Substitutions in a minibinder against an alphaproteobacterial monooxygenase

The binder covered a broad surface on a monooxygenase from Alphaproteobacteria, running from a largely nonpolar helix near the start of the target chain, across charged side chains, to a cluster of aromatic residues. The 68-residue starting design presented two helices and a C-terminal tail to this surface. All structures and outcomes here were computed by a predictive model, and real binding may differ.

Target sequence: MLGPTCELAVAVARDLVEANHAKFKEADMSQTIAVVTYRLPEGMDRATALQMFRDSIPRYMATEGLLRKNVLYQKGIGGGVYLWESREAAEKAYSDEWKAYMTKKYEHPPRLIFYDSPITMDRQNDSIFDEGAVQHAAE

Starting binder sequence: DDALYEFYAEVRDVLNRLLAQAIEALANSGGRSEQERQEIRNEIAELRLYRAAVRRELARLRPEPPAD

Each mutant was made from the running best, initially the starting design, and compared with it. Substitutions always refer to the binder.

The P66N mutant scored below the starting design and was set aside. In the binder's tail, P66 had rested against target E97, W98 and Y101; with asparagine, the model could not place the binder reliably. Proline restricts the backbone and offers a nonpolar ring to aromatic neighbours, and either property may have mattered.

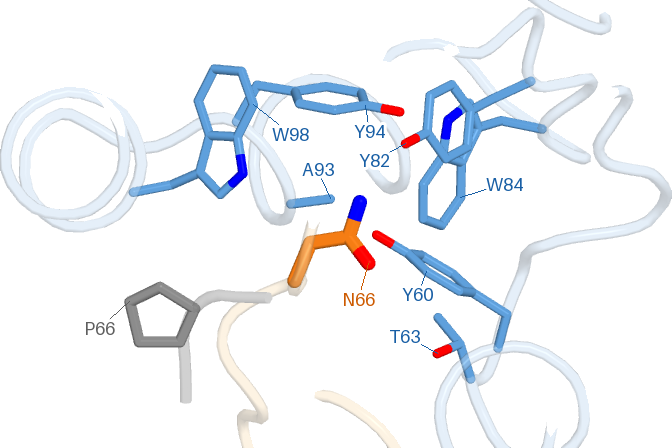
P66N near target Y60, Y82 and W98, with the old side chain in gray, the new one in orange and target residues in blue. Throughout, dashed lines are the polar contacts of just the one model drawn; only those that persist from model to model count as bonds in the text.

R55W, in the second helix, was expected to help and became the running best. The arginine had formed salt bridges with target E64 and E85. Tryptophan hydrogen-bonded to target E64 and lay against A89 and K92, suggesting that a broad ring with one donor suited this site better than a positive charge. Elsewhere, binder N16 replaced R12 as a partner of target E64, and binder R37 and R41 reached target V134 and M29, while contacts from binder R48 and L49 to target F129 and M29 disappeared.

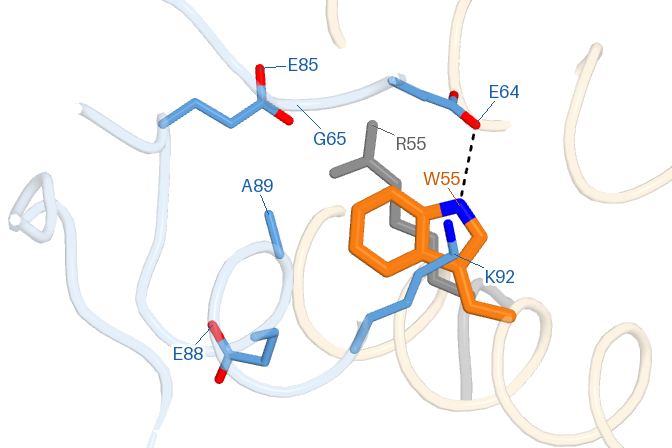
R55W with target E64, E85, A89 and K92.

Repeated on the W55 background, P66N scored below the running best. This time the complex was interpretable: asparagine retained proline's contacts with target W98 and Y101 and added E97, while binder R37 left target V134. Since the local contacts survived, the cost may have lain in greater tail flexibility.

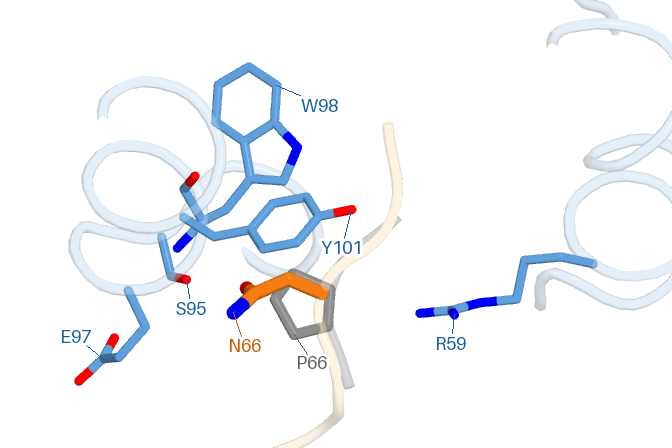
P66N with target E97, W98 and Y101.

The mutant combining L26M and E64Q was less likely to bind, by the model. In the first helix, L26 had only grazed target M29, and methionine made no lasting contact. In the tail, binder E64 had paired with target K92, whereas neutral glutamine merely brushed target R59. Losing the salt bridge was a plausible cost, although the two substitutions could not be separated.

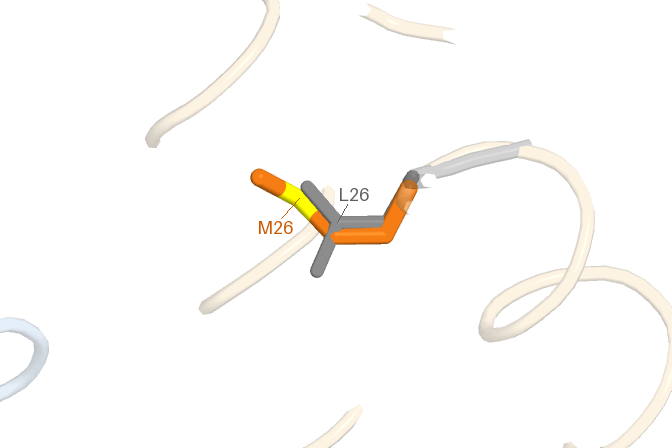
L26M, with the old binder laid onto the new pose and no target residue close enough to be drawn.

I23R was expected to hurt. This first-helix isoleucine had no consistent target contact, and arginine came only marginally against target E85. Binder R48 gained a hydrogen bond to the backbone of target M29, but binder R37, R41 and A45 lost contacts with target V134, M29 and A27. The isoleucine may have helped hold the two helices in position.

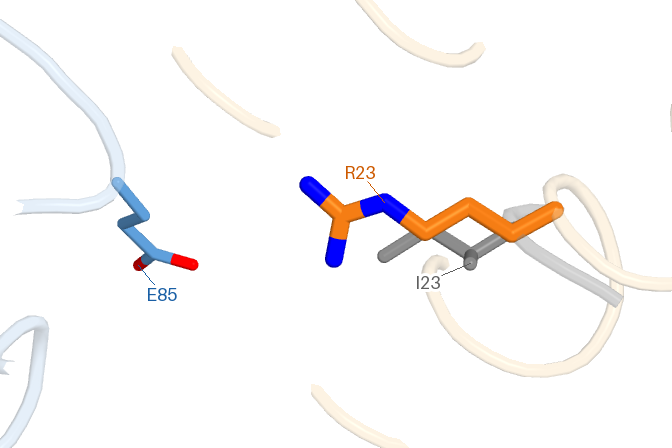
I23R with target E85.

N16Q together with R41L scored below the running best. Binder N16, in the first helix, had hydrogen-bonded to target E64, and R41, in the second, had leaned on target M29. The mutant gave no dependable binding arrangement, so neither the longer amide nor the loss of arginine could be singled out.

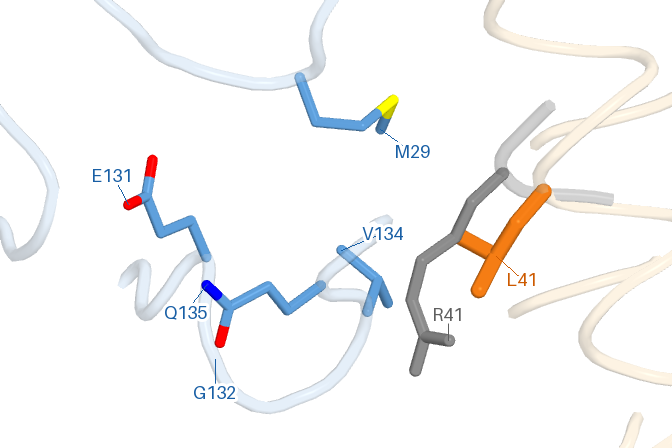
R41L near target M29, V134 and Q135.

D68E, at the binder's C-terminus, made binding less likely in the model. The aspartate had formed a salt bridge with target K105 and hydrogen bonds with Y101 and Y106, while its backbone bonded to target Y60 and Y82. Glutamate preserved all of these but no longer nestled against Y101, and binder P66 gained a backbone hydrogen bond to target R59. The contacts explained little, though the extra methylene may have fitted this crowded site less well.

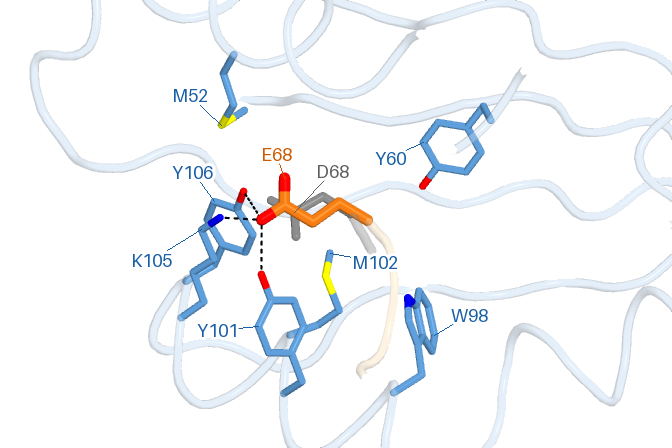
D68E among target Y60, Y101, M102, K105 and Y106.

D68S scored far below the running best, and the binder's position became uncertain. Serine lacks the charge to pair with target K105 and has less reach toward the tyrosines. Together with the glutamate result, this suggested that the site preferred an acid of aspartate's length.

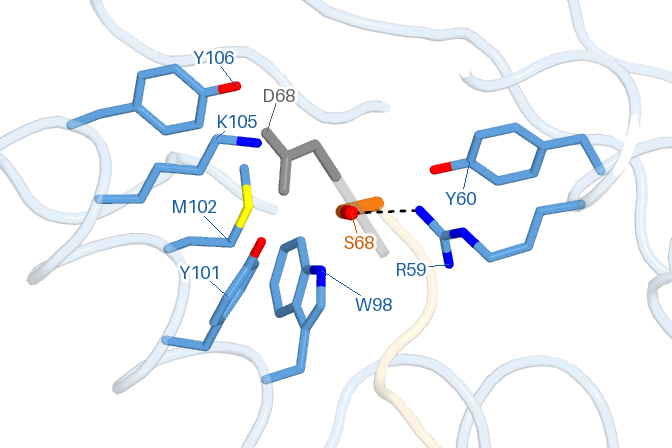
D68S near target Y101, K105 and Y106.

A45K with A67G scored about level with the running best and was not kept. In the second helix, lysine extended alanine's contacts with target A27 and D28 to M29, and binder R48 gained a hydrogen bond to the D28 backbone. In the tail, glycine kept the backbone bond to target W98 but lost alanine's contact with R59. Binder P65 also released target R59, and binder L49 left target V17. Gains and losses may have cancelled.

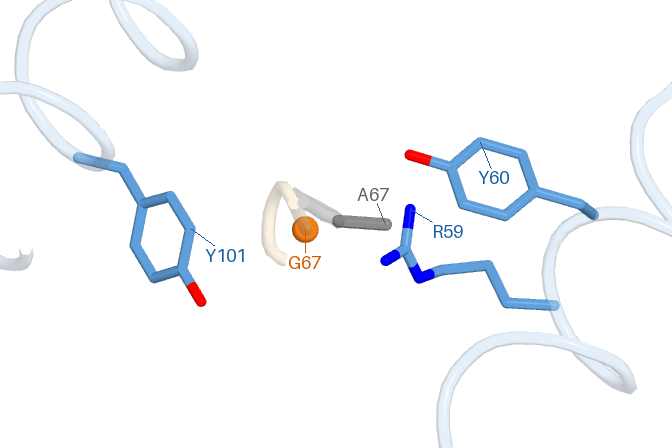
A67G with target R59, Y60 and Y101.

The pair E57Q and E64Q was expected to hurt. Binder E57, in the second helix, had lain against target L16, and binder E64 had formed the salt bridge with target K92. With both acids neutralized, no trustworthy complex emerged. This was consistent with a role for the tail's charge, but did not isolate it.

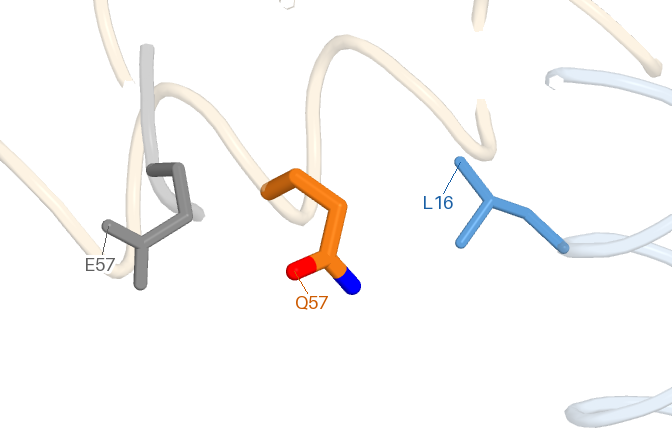
E57Q beside target L16.

A27S made no appreciable difference to the prediction and was not carried forward. At this first-helix position, alanine and serine both just skimmed target Q135, so the added hydroxyl apparently had little to gain or disturb.

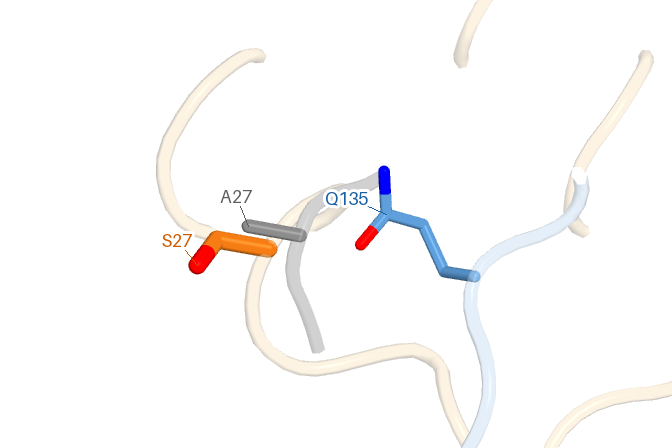
A27S beside target Q135.

With V11I and L49E, the binder was less likely to bind, by the model. Binder V11, in the first helix, had sat against target A9, and L49, in the second, against target V17 and F24. The mutant could not be positioned with confidence. Placing a carboxylate on that nonpolar patch was probably costly, although crowding by the larger isoleucine remained possible.

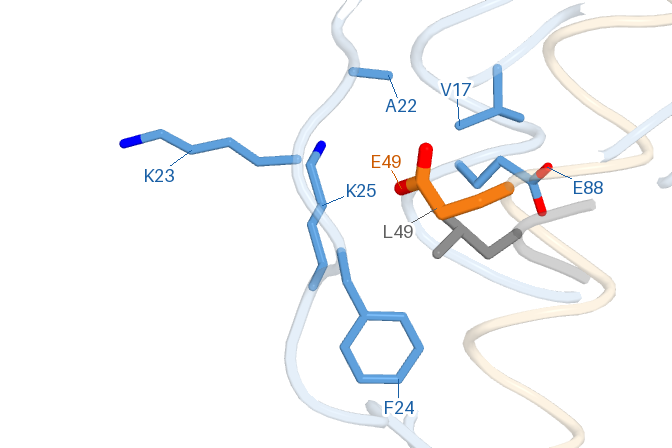
L49E near target V17, K23 and F24.

I44V with A45L scored above the running best, and both second-helix substitutions were carried forward. Valine kept isoleucine's contact with target M29, while leucine added M29 to alanine's contacts with target A27 and D28. Binder R48 gained a hydrogen bond to the backbone of target D28 and a salt bridge with E88. The pair seemed to fit this target loop better, but credit could not be divided, and reaching M29 had not sufficed in the earlier K45 mutant.

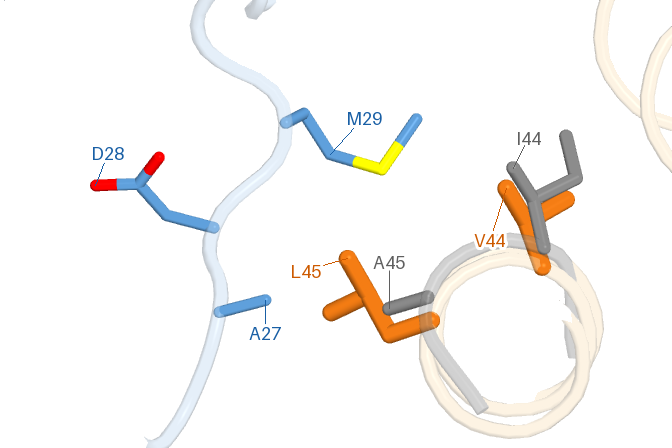
I44V and A45L with target A27, D28 and M29.

L18N combined with E64D was expected to hurt. In the first helix, asparagine still touched target C6, but put a polar amide where leucine had offered a nonpolar surface. Binder E64, by then salt-bridged to target R59, became a shorter acid that hardly reached that arginine. Either change could have been responsible.

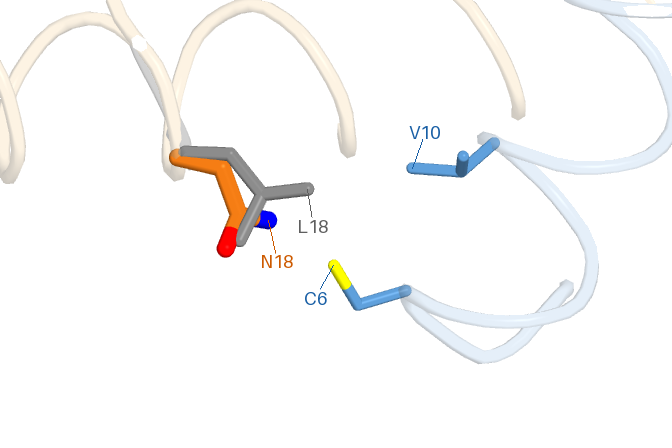
L18N with target C6 and V10.

R48P left the binder far less likely to bind, by the model, with no well-defined placement on the target. The arginine had linked the backbone of target D28 to the side chain of target E88. Proline can make neither interaction and, lacking a backbone NH, probably also distorted the second helix.

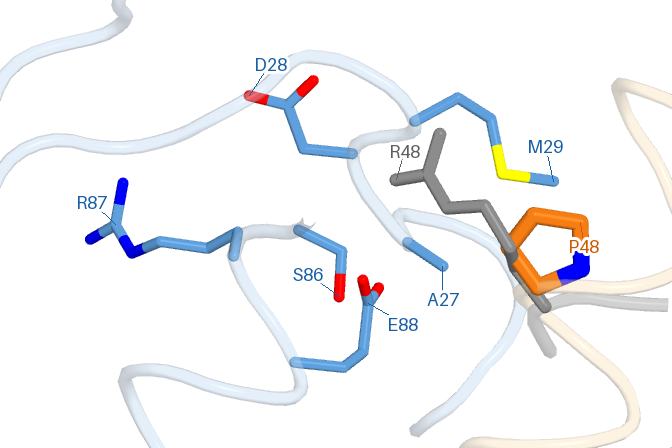
R48P near target D28, M29 and E88.

L49I scored above the running best and replaced it. Isoleucine maintained leucine's contacts with target V17 and F24 and also reached target A27, while binder R56 came against target K23. The side chain remained nonpolar and similar in volume, so its different branching probably matched the patch more closely.

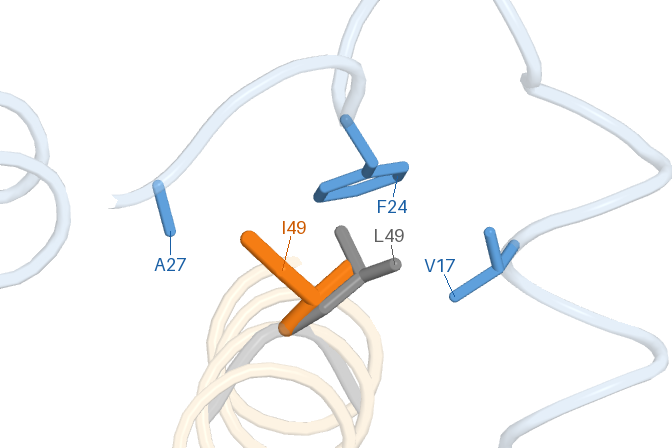
L49I with target V17, F24 and A27.

F7E was expected to hurt considerably. Near the start of the first helix, phenylalanine had covered target P4 and V12, whereas glutamate held no persistent contact. Binder E10 also lost target P4, and a new contact between binder V11 and target V12 did not compensate. This nonpolar surface appeared to need a hydrophobic partner.

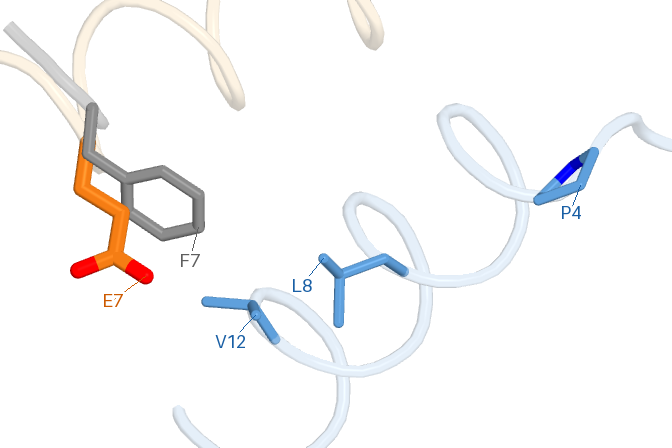
F7E with target P4, L8 and V12.

The E10R mutant scored below the running best. The first-helix glutamate had rested on target P4, and arginine made no sustained contact. No salt bridge was lost, so the reason was unclear beyond that small loss of packing.

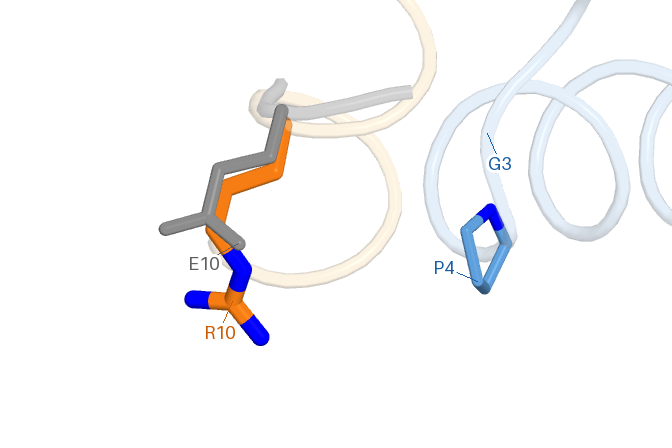
E10R near target G3 and P4.

A27D with L45W scored far below the running best. Aspartate lost the faint contacts of binder A27 with target V134 and Q135. Tryptophan touched only target M29, where leucine had also covered target A27 and D28. Binder R41 and V44 lost target M29, and binder R48 lost its bond to the D28 backbone. The bulky ring may have pushed the loop away, although the new charge could also have contributed.

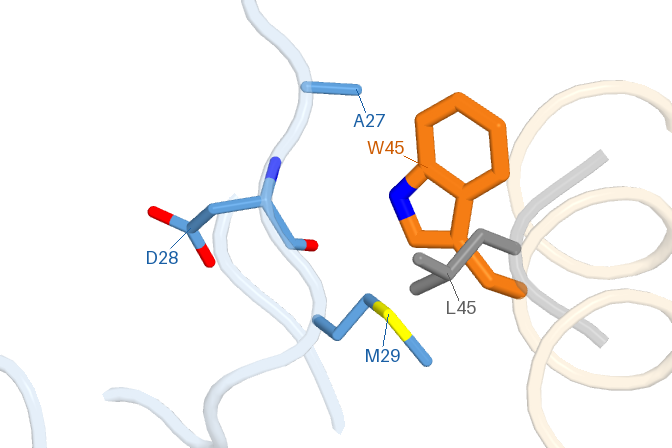
L45W with target A27, D28 and M29.

The best design overall carried I44V, A45L, L49I and R55W. It scored far above the starting design, and its interface was predicted with confidence.

Final binder sequence: DDALYEFYAEVRDVLNRLLAQAIEALANSGGRSEQERQEIRNEVLELRIYRAAVWRELARLRPEPPAD

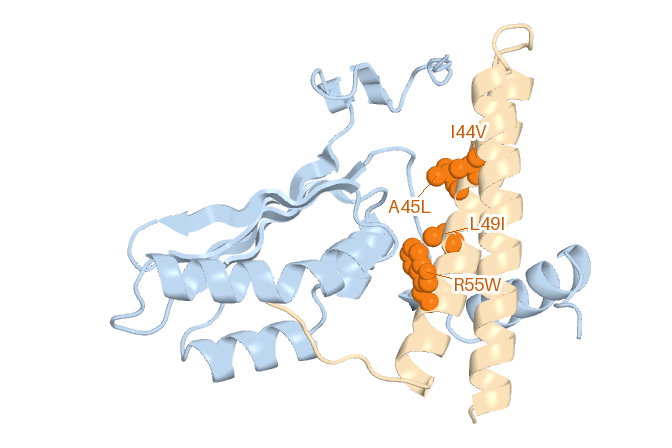
The whole final complex, with the target in pale blue, the binder in pale orange and side chains differing from the start as orange spheres.

The predictions favored nonpolar side chains over the target's hydrophobic patches: phenylalanine at binder position 7 against target P4 and V12, and isoleucine at 49 against target V17, F24 and A27. Binder V44 and L45 were favored as a pair on the loop containing target M29. They also favored tryptophan at binder 55 beside target E64, A89 and K92, and arginine over proline at binder 48, between target D28 and E88. In the tail, they preferred proline at 66 and aspartate at 68, against target W98, Y101, K105 and Y106. Binder Y50 contacted the target helix from V10 to V17 extensively but was never varied.

The model disfavored an acid at binder 7, arginine at 10 or 23, proline at 48, asparagine at 66, and a longer or uncharged residue at 68. Paired substitutions argued more tentatively against an acid at binder 49, tryptophan at 45, and any shortening or neutralizing of the binder's E64.